Interviewer: What is the target?

Designer: A BLUF domain-containing protein from Methylobacteriaceae, possibly just one domain of it. The site spans helices, strands and adjoining loops.

Interviewer: Here is the target sequence: MLHMLIPVQRQGPALMIHQLVYYSRNTVPGGDRAMLTNMREILSVSQRNNSRDGITGFLIFDKTHFVQILEGDRAKVTETYTRIARDSRHSAAAIINVRDVEARLFPNWTMGGAMRTPEVQEVYLQHGFGGPLEPSRLKSEQIIRLALDLQAFEVSRRQGQRLAS

And the starting binder, a 71-residue minibinder: MEELLYLAQFMPEEEFEEFFDYFINKAYSLLFRAAMNPTPELKKKFEDMEKFVEEFEDRFEEGQALKEENQ

Folding the sequences together gives this model.
């Protein structure tokens, strides 16, 4: 029963990573070209703000919905979600899950992501997503597993290109 | 790609939509790949594809407007 003296001054919660999984509906008007431009700007702003705030994450976009995983400091992640939920380019933002974790899942990306294109459709099918995503019916584990496999798909694509050379 | 820009102004709508869908999906793929691996090469590939998609649609729309004027 030995007790080490530990400084108790600013000992709040452990330095855990706050993980927020949420979805929202895309409300950007216009066709695919306007949507591409808006996605470029959303990713650019998110990467800049997340870099400043120490946030990492992954975005899944299927034209109708945004599904995002944010990782970082609790106050910064909460502030970021609040700003996103008020943005007119989205509507109906809803949290799927929050938790504190010991390690980031996407430590190298201030905002990584994937668009549901024919190129990655097989990844979606392997997760049982044959039709449009219905994020209100998804659990965070399903979203996280999909995001991790979409991330791995990009790594495998680069390795395959090198081997084919 | 330059040949497709020239041809876009003469394309039927159905053919244009097939090409446009292909190129816009390539642009999305490049956008997200660059987000995950921000190299100058990927950034330039995305920027070139974004510009191409914009010009491809603009040329198609010019061609459609000319067809409507000549009716």
């Amino acid at each position: 029963m030995l007790h080490m003296l530990i400084p108790v001054q600013r000992q709040g919660p452990a330095l855990m990573i706050h993980q927020l999984v949420y979805y929202s509906r895309n409300t950007v008007p216009g066709g695919d070209r306007a949507m591409l431009t808006n996605m470029r700007e959303i990713l650019s702003v998110s990467q800049r703000n997340n870099s400043r705030d120490g946030i990492t994450g992954f975005l899944i976009f299927d034209k109708t919905h945004f599904v995002q995983i944010l990782e970082g400091d609790r106050a910064k992640v909460t502030e970021t979600y609040t700003r996103i939920a008020r943005d007119s380019r989205h509507s109906a933002a809803a949290i799927i899950n929050v938790r504190d974790v010991e390690a980031r899942l996407f430590p190298n990306w201030t905002m990584g992501g994937a668009m549901r294109t024919p190129e990655v459709q097989e990844v979606y099918l392997q997760h049982g997503f044959g039709g449009p995503l219905e994020p209100s019916r998804l659990k965070s584990e399903q979203i996280i597993r999909l995001a991790l496999d979409l991330q791995a798909f990009e790594v495998s694509r680069r390795q395959g290109q090198r081997l084919a050379s | 790609m330059e040949e497709l820009l020239y041809l876009a102004q003469f394309m039927p709508e159905e053919e244009f939509e097939e090409f446009f869908d292909y190129f816009i999906n390539k642009a999305y793929s490049l956008l997200f790949r660059a987000a995950m691996n921000p190299t100058p090469e990927l950034k330039k590939k995305f920027e070139d594809m974004e510009k191409f998609v914009e010009e491809f649609e603009d040329r198609f729309e010019e061609g459609q407007a000319l067809k409507e004027e000549n009716q």

What is our evidence?

Designer: Every structure and every effect on binding is computed, not measured.

Interviewer: The first step is A8S/D21K/E54F. Of these binder residues, only Glu54 touches the target, at Arg33. What does that do to binding?

Designer: It strengthens predicted binding, giving us a new working design. Phe54 keeps the contact and adds target Leu36, which may suit a nonpolar ring. The other edited positions stay clear of the target.

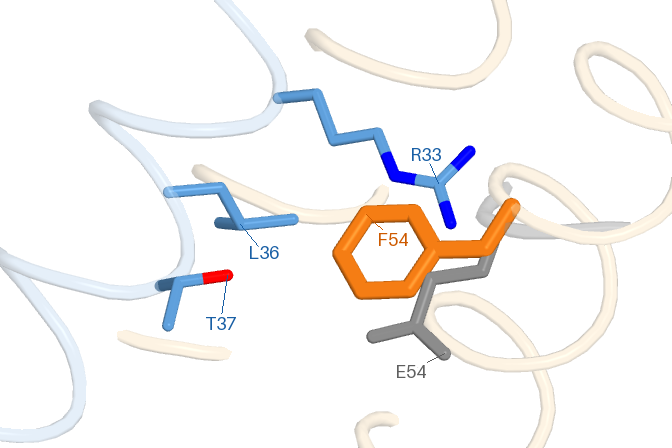
E54F beside target Arg33, Leu36 and Thr37, with the old side chain gray, the new orange and the target's residues blue. Throughout, dashed lines are the polar contacts of just the one model drawn; the text counts only contacts that most of the models share.

Interviewer: L7E/F54E/L66I restores that glutamate and changes two positions without target contacts. Does it hurt?

Designer: No, predicted binding is essentially unchanged, so the working design stays. Position 54 loses target Leu36, which casts doubt on that contact as the source of the earlier gain.

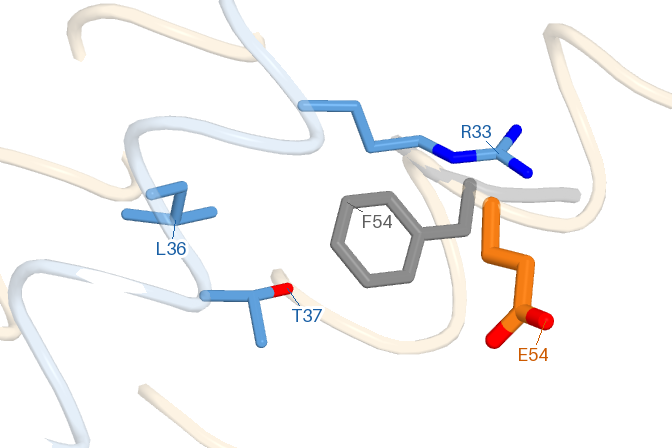
F54E beside target Arg33, Leu36 and Thr37.

Interviewer: Binder Leu31 packs against target Met39, Arg40 and Leu43, and binder Arg33 lies by target Arg157. How does L31E/R33Q affect the bound state?

Designer: It is destabilised in the prediction. Gln33 removes a pairing of like charges, but Glu31 loses target Leu43. A carboxylate probably suits that greasy patch poorly.

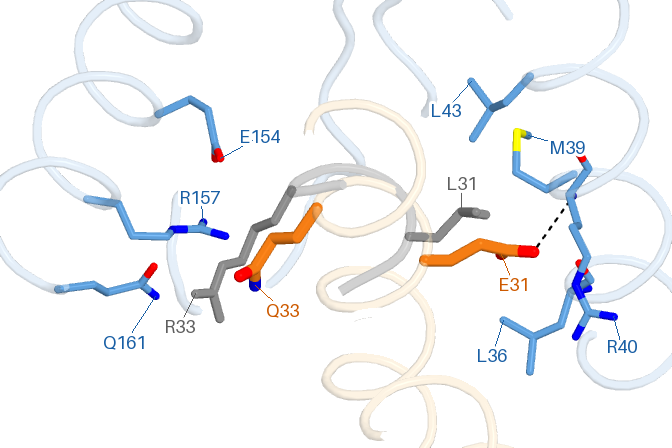
L31E/R33Q with target Met39, Arg40, Leu43 and Arg157.

Interviewer: Binder Phe32 covers target Met39, Leu43 and the strand from Gly113 to Met115, while binder Phe46 meets target Leu36 and Arg40. Would F32W/F46L strengthen the grip?

Designer: No, the modelled grip weakens. Trp32 adds target Leu59, but Leu46 only grazes target Arg40. Either the bulkier ring or the lost packing could be responsible.

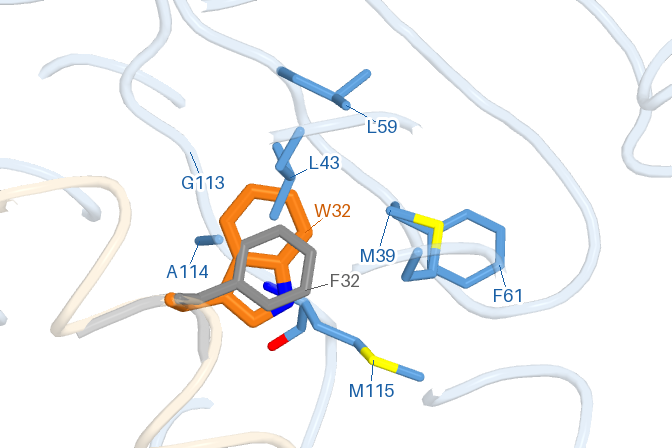
F32W among target Met39, Leu43, Leu59 and Met115.

Interviewer: F32H/E57K changes that same Phe32, plus binder Glu57, which forms a salt bridge with target Arg33. Would switching improve our hit?

Designer: No, it is a large predicted setback, with no reliable pose to inspect. Histidine may be too polar for the pocket, and lysine could repel the arginine.

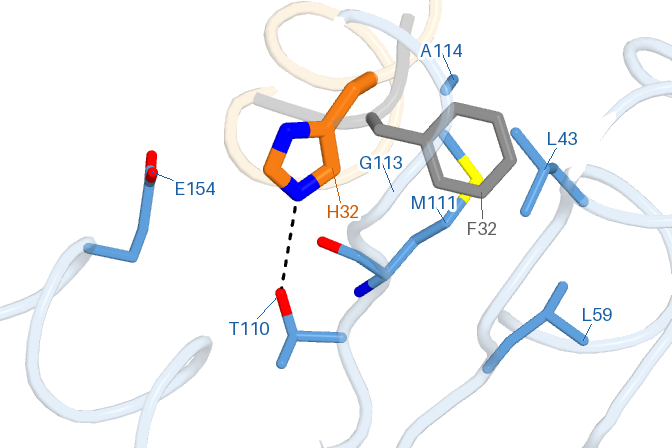
F32H with target Leu43, Leu59, Gly113 and Ala114.

Interviewer: L31F/R33E/F54I revisits the binder residues facing target Leu43, Arg157 and Arg33, respectively. What happens to affinity?

Designer: Predicted affinity falls sharply, and the pose shifts. Phe31 reaches target Ile42, Leu59 and Met111, Glu33 finds no steady partner, and Ile54 loses target Leu36. The larger ring may be displacing the helix.

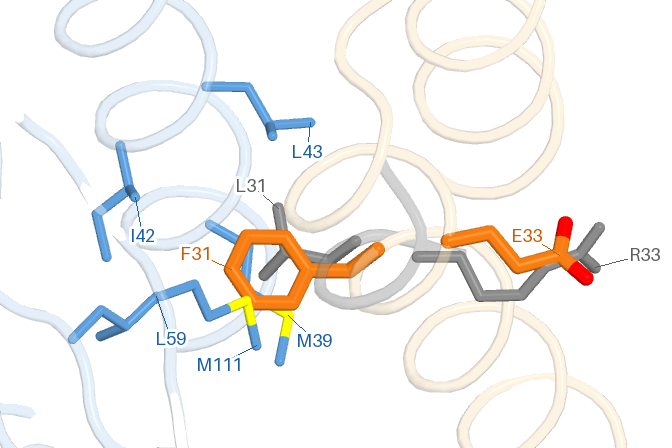
L31F/R33E near target Met39, Ile42, Leu43, Leu59 and Met111, with the old binder laid onto the new pose.

Interviewer: Binder Met36 nestles among target Phe58, Trp109, Gly112, Gln151 and Glu154, with backbone hydrogen bonds to Trp109 and Arg158. What does M36F/F46T do, also replacing the ring on target Leu36 and Arg40?

Designer: It weakens predicted binding. Phe36 retains only target Trp109 and Gly112, without the hydrogen bonds, and Thr46 just brushes target Arg40. A rigid ring may not follow methionine's path.

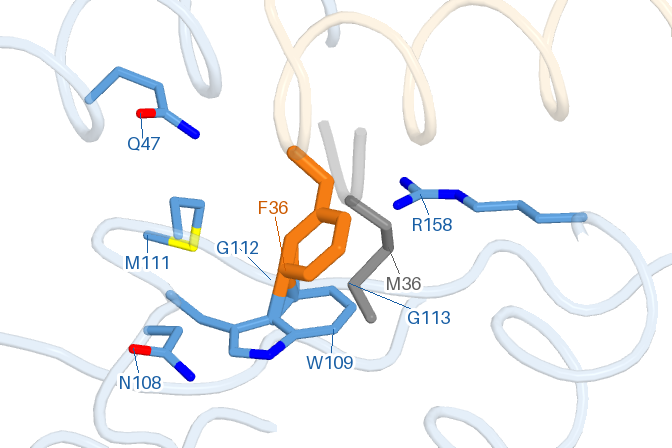
M36F beside target Trp109, Gly112 and Arg158.

Interviewer: Binder Tyr28 hydrogen-bonds to target Asp32 and rests on Met35, Leu36 and Met115. Binder Asn37 touches target Arg158, and binder Glu57 pairs with target Arg33. Does Y28R/N37D/E57R hurt?

Designer: Yes, badly, in the prediction. Both new arginines form salt bridges with target Asp32, and Asp37 with target Arg158. These apparently cannot repay the lost nonpolar packing at 28 and the broken pairing with target Arg33.

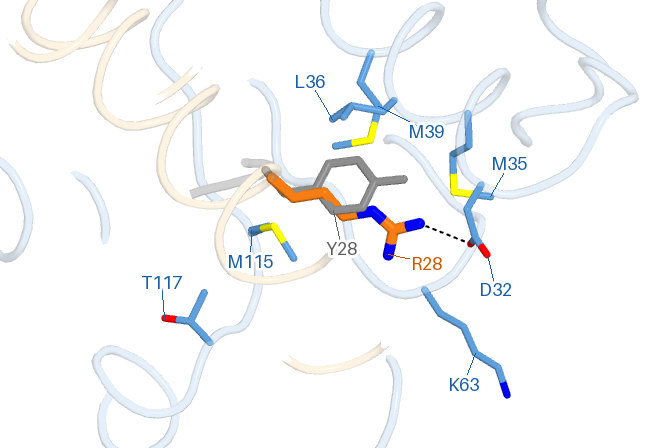
Y28R with target Asp32, Met35, Leu36 and Met115.

Interviewer: M36L/D58H changes the methionine by target Trp109 and an aspartate paired with target Arg33. How does the bound state fare?

Designer: The modelled complex is less stable. Binder Leu36 keeps much of the pocket but loses target Gln151 and the bond to Arg158, while His58 has no steady contact. Shorter reach and the missing salt bridge may both matter.

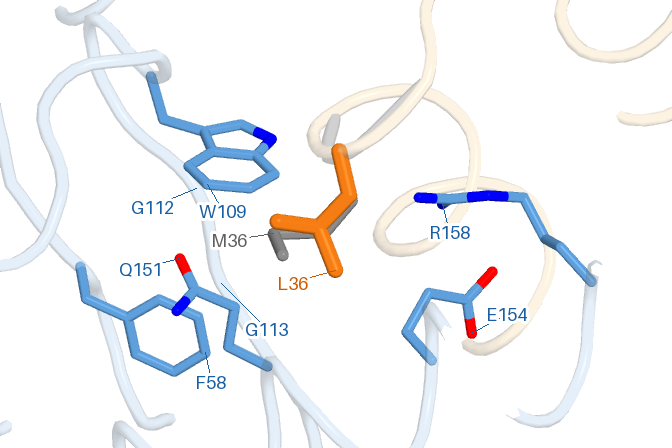
M36L among target Phe58, Trp109, Gln151 and Arg158.

Interviewer: Binder Ser29 hydrogen-bonds to target Glu119. Would S29G/E57L, which also replaces the acid on target Arg33, tighten the grip?

Designer: No, the predicted grip loosens. Gly29 scarcely meets target Thr117, and Leu57 rests against the arginine without a salt bridge. Glycine also tends to destabilise helices, which may contribute.

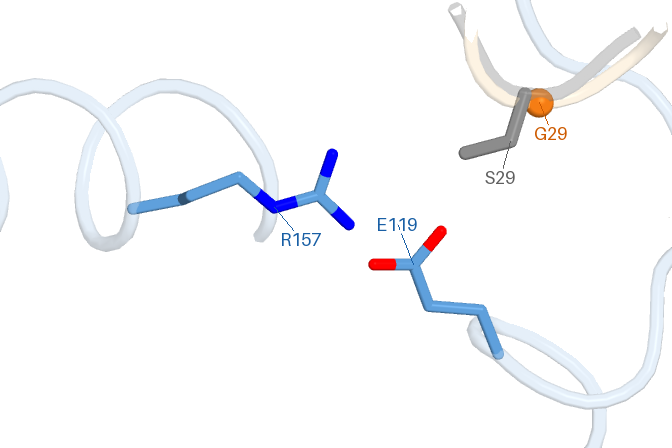
S29G with target Glu119 and Arg157.

Interviewer: F32W/R33M alters the ring over the target's strand and the arginine by target Arg157. Would it make a better hit?

Designer: No, it is a predicted setback, so the working design remains the one from step one. Trp32 adds target Leu59 and Gly112, but binder Met36 loses target Phe58, and Met33 has no steady partner. Tryptophan may crowd the site, though again it isn't tested alone.

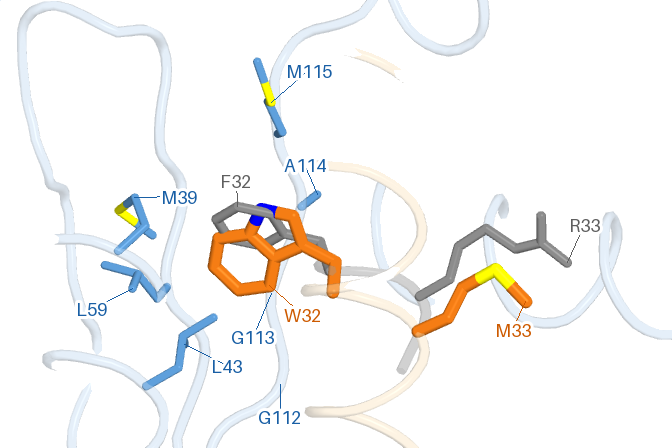
F32W/R33M with target Leu43, Leu59, Gly112 and Met115.

Interviewer: Binder Phe20 grazes target Asp32, while binder Phe32 and Phe46 sit on target Leu43 and Leu36, respectively. What happens to affinity with F20K/F32E/F46L?

Designer: Computed affinity drops steeply. Lys20 makes no steady contact and Leu46 keeps only target Arg40. Glu32 retains just target Ala114 and lies near Glu154, so lost burial and charge repulsion probably combine.

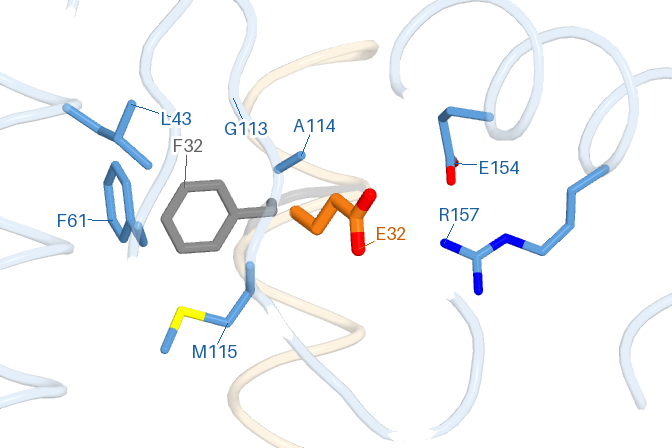
F32E with target Leu43, Ala114, Met115 and Glu154.

Interviewer: Binder Ala27 sits against target Leu36, and binder Met36 in the pocket by target Trp109. What does A27Y/M36D do?

Designer: It greatly weakens predicted binding and leaves no dependable pose. Tyrosine may not fit where alanine does, and aspartate is probably costly to bury.

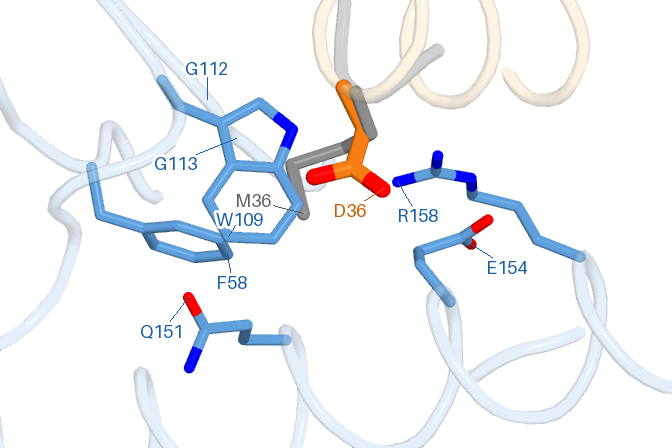
M36D near target Phe58, Trp109 and Glu154, with the variant laid onto the earlier design's pose.

Interviewer: Binder Glu17 has no steady contact, and binder Tyr28 bonds to target Asp32 beside Met35, Leu36 and Met115. Does E17K/Y28I hurt?

Designer: No, it helps predicted binding and becomes the working design. Ile28 gives up the hydrogen bonds but adds target Met39 and Phe61, while binder Phe32 reaches target Leu59. Lys17 stays clear, so a better nonpolar fit at 28 is the likely, though unproven, reason.

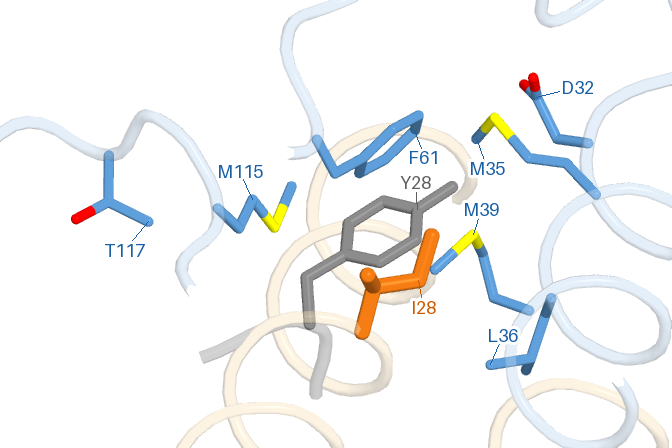
Y28I among target Met35, Leu36, Met39, Phe61 and Met115.

Interviewer: Binder Asn25 touches target Met115, and binder Glu61 has no steady partner. How does N25D/E61K affect the bound state?

Designer: It is stabilised in the prediction, and both edits join the working design. Asp25 keeps its contact and forms a salt bridge with target Lys63. That may outweigh Lys61 sitting near the like charge of target Arg33.

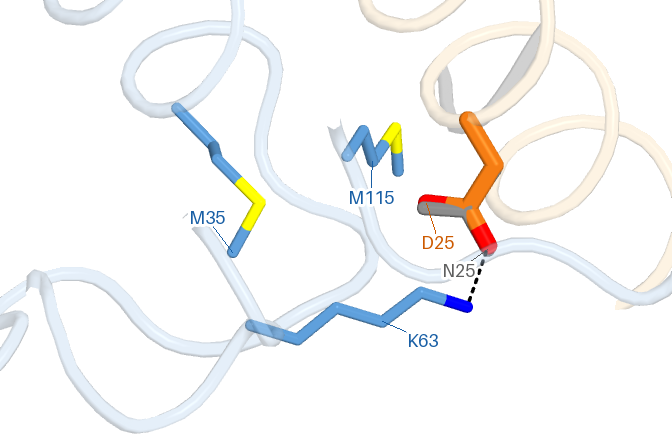
N25D with target Met35, Lys63 and Met115.

Interviewer: Binder Ile24 touches target Gly31 and Asp32, binder Arg33 faces target Arg157, and binder Glu57 pairs with target Arg33. Would I24Y/R33Y/E57T strengthen the grip?

Designer: No, the modelled grip is far weaker. Tyr24 reaches target Met35 and Leu36, Tyr33 moves to target Arg158, and Thr57 cannot form the salt bridge. Binder Ile28 loses target Met35, perhaps crowded out by Tyr24.

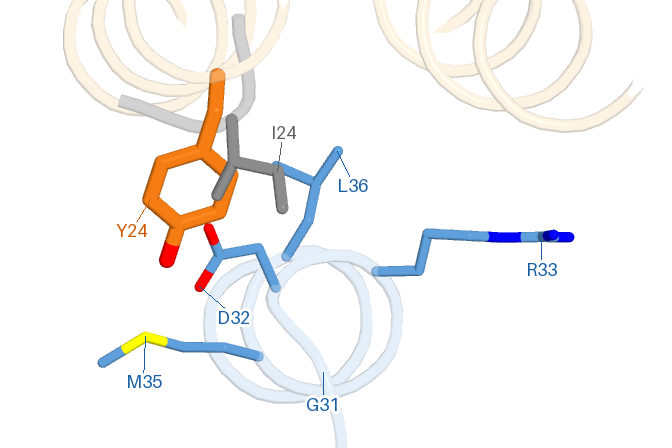
I24Y with target Gly31, Asp32, Met35 and Leu36.

Interviewer: I28L/L31Q changes the binder residues on target Phe61 and Leu43, respectively. Would it improve our hit?

Designer: No, it is a predicted step back. Leu28 misses target Phe61. Gln31 keeps its neighbours and hydrogen-bonds to the backbone of target Leu36, but binder Met36 loses its backbone bonds. Both branching and polarity may matter.

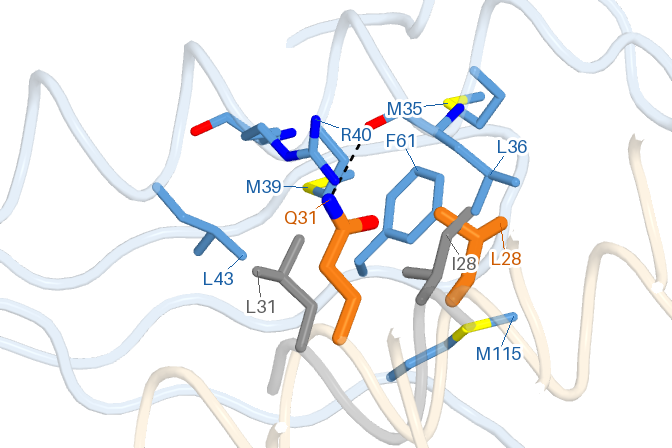
I28L/L31Q with target Leu36, Met39, Leu43 and Phe61.

Interviewer: Which design is best overall?

Designer: The one carrying A8S/E17K/D21K/N25D/Y28I/E54F/E61K. Its predicted binding is far better than the start's, with a confidently modelled interface.

Its sequence is: MEELLYLSQFMPEEEFKEFFKYFIDKAISLLFRAAMNPTPELKKKFEDMEKFVFEFEDRFKEGQALKEENQ

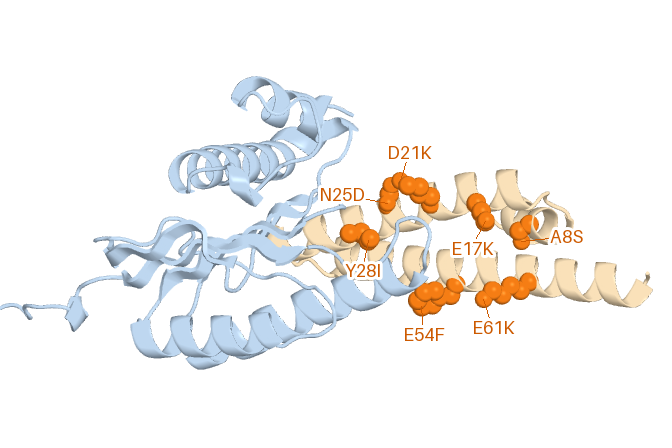
The final complex, with the target pale blue, the binder pale orange and side chains that differ from the start as orange spheres.

Interviewer: What does this target want from a binder?

Designer: The edits come in groups, so individual preferences are inferences. The predictions favor a nonpolar face on the binder's second helix: isoleucine at 28 reaching target Phe61, leucine at 31 against target Met39 and Leu43, phenylalanine at 32 over the strand, and flexible methionine at 36 beside target Trp109. Phenylalanine at 46 supports it by covering target Leu36 and Arg40.

Around that core, they favor acids facing the target's basic residues: binder Asp25 for Lys63, and binder Glu50, Glu57 and Asp58 for Arg40 and Arg33. Binder position 54 appears to accept either phenylalanine or glutamate.

They disfavor charged or polar groups in the core and extra bulk at binder positions 24, 27, 31 and 32. Even binder Arg33 seems worth keeping beside its like-charged neighbour, since every variant replacing it does worse, for reasons the contacts leave unclear.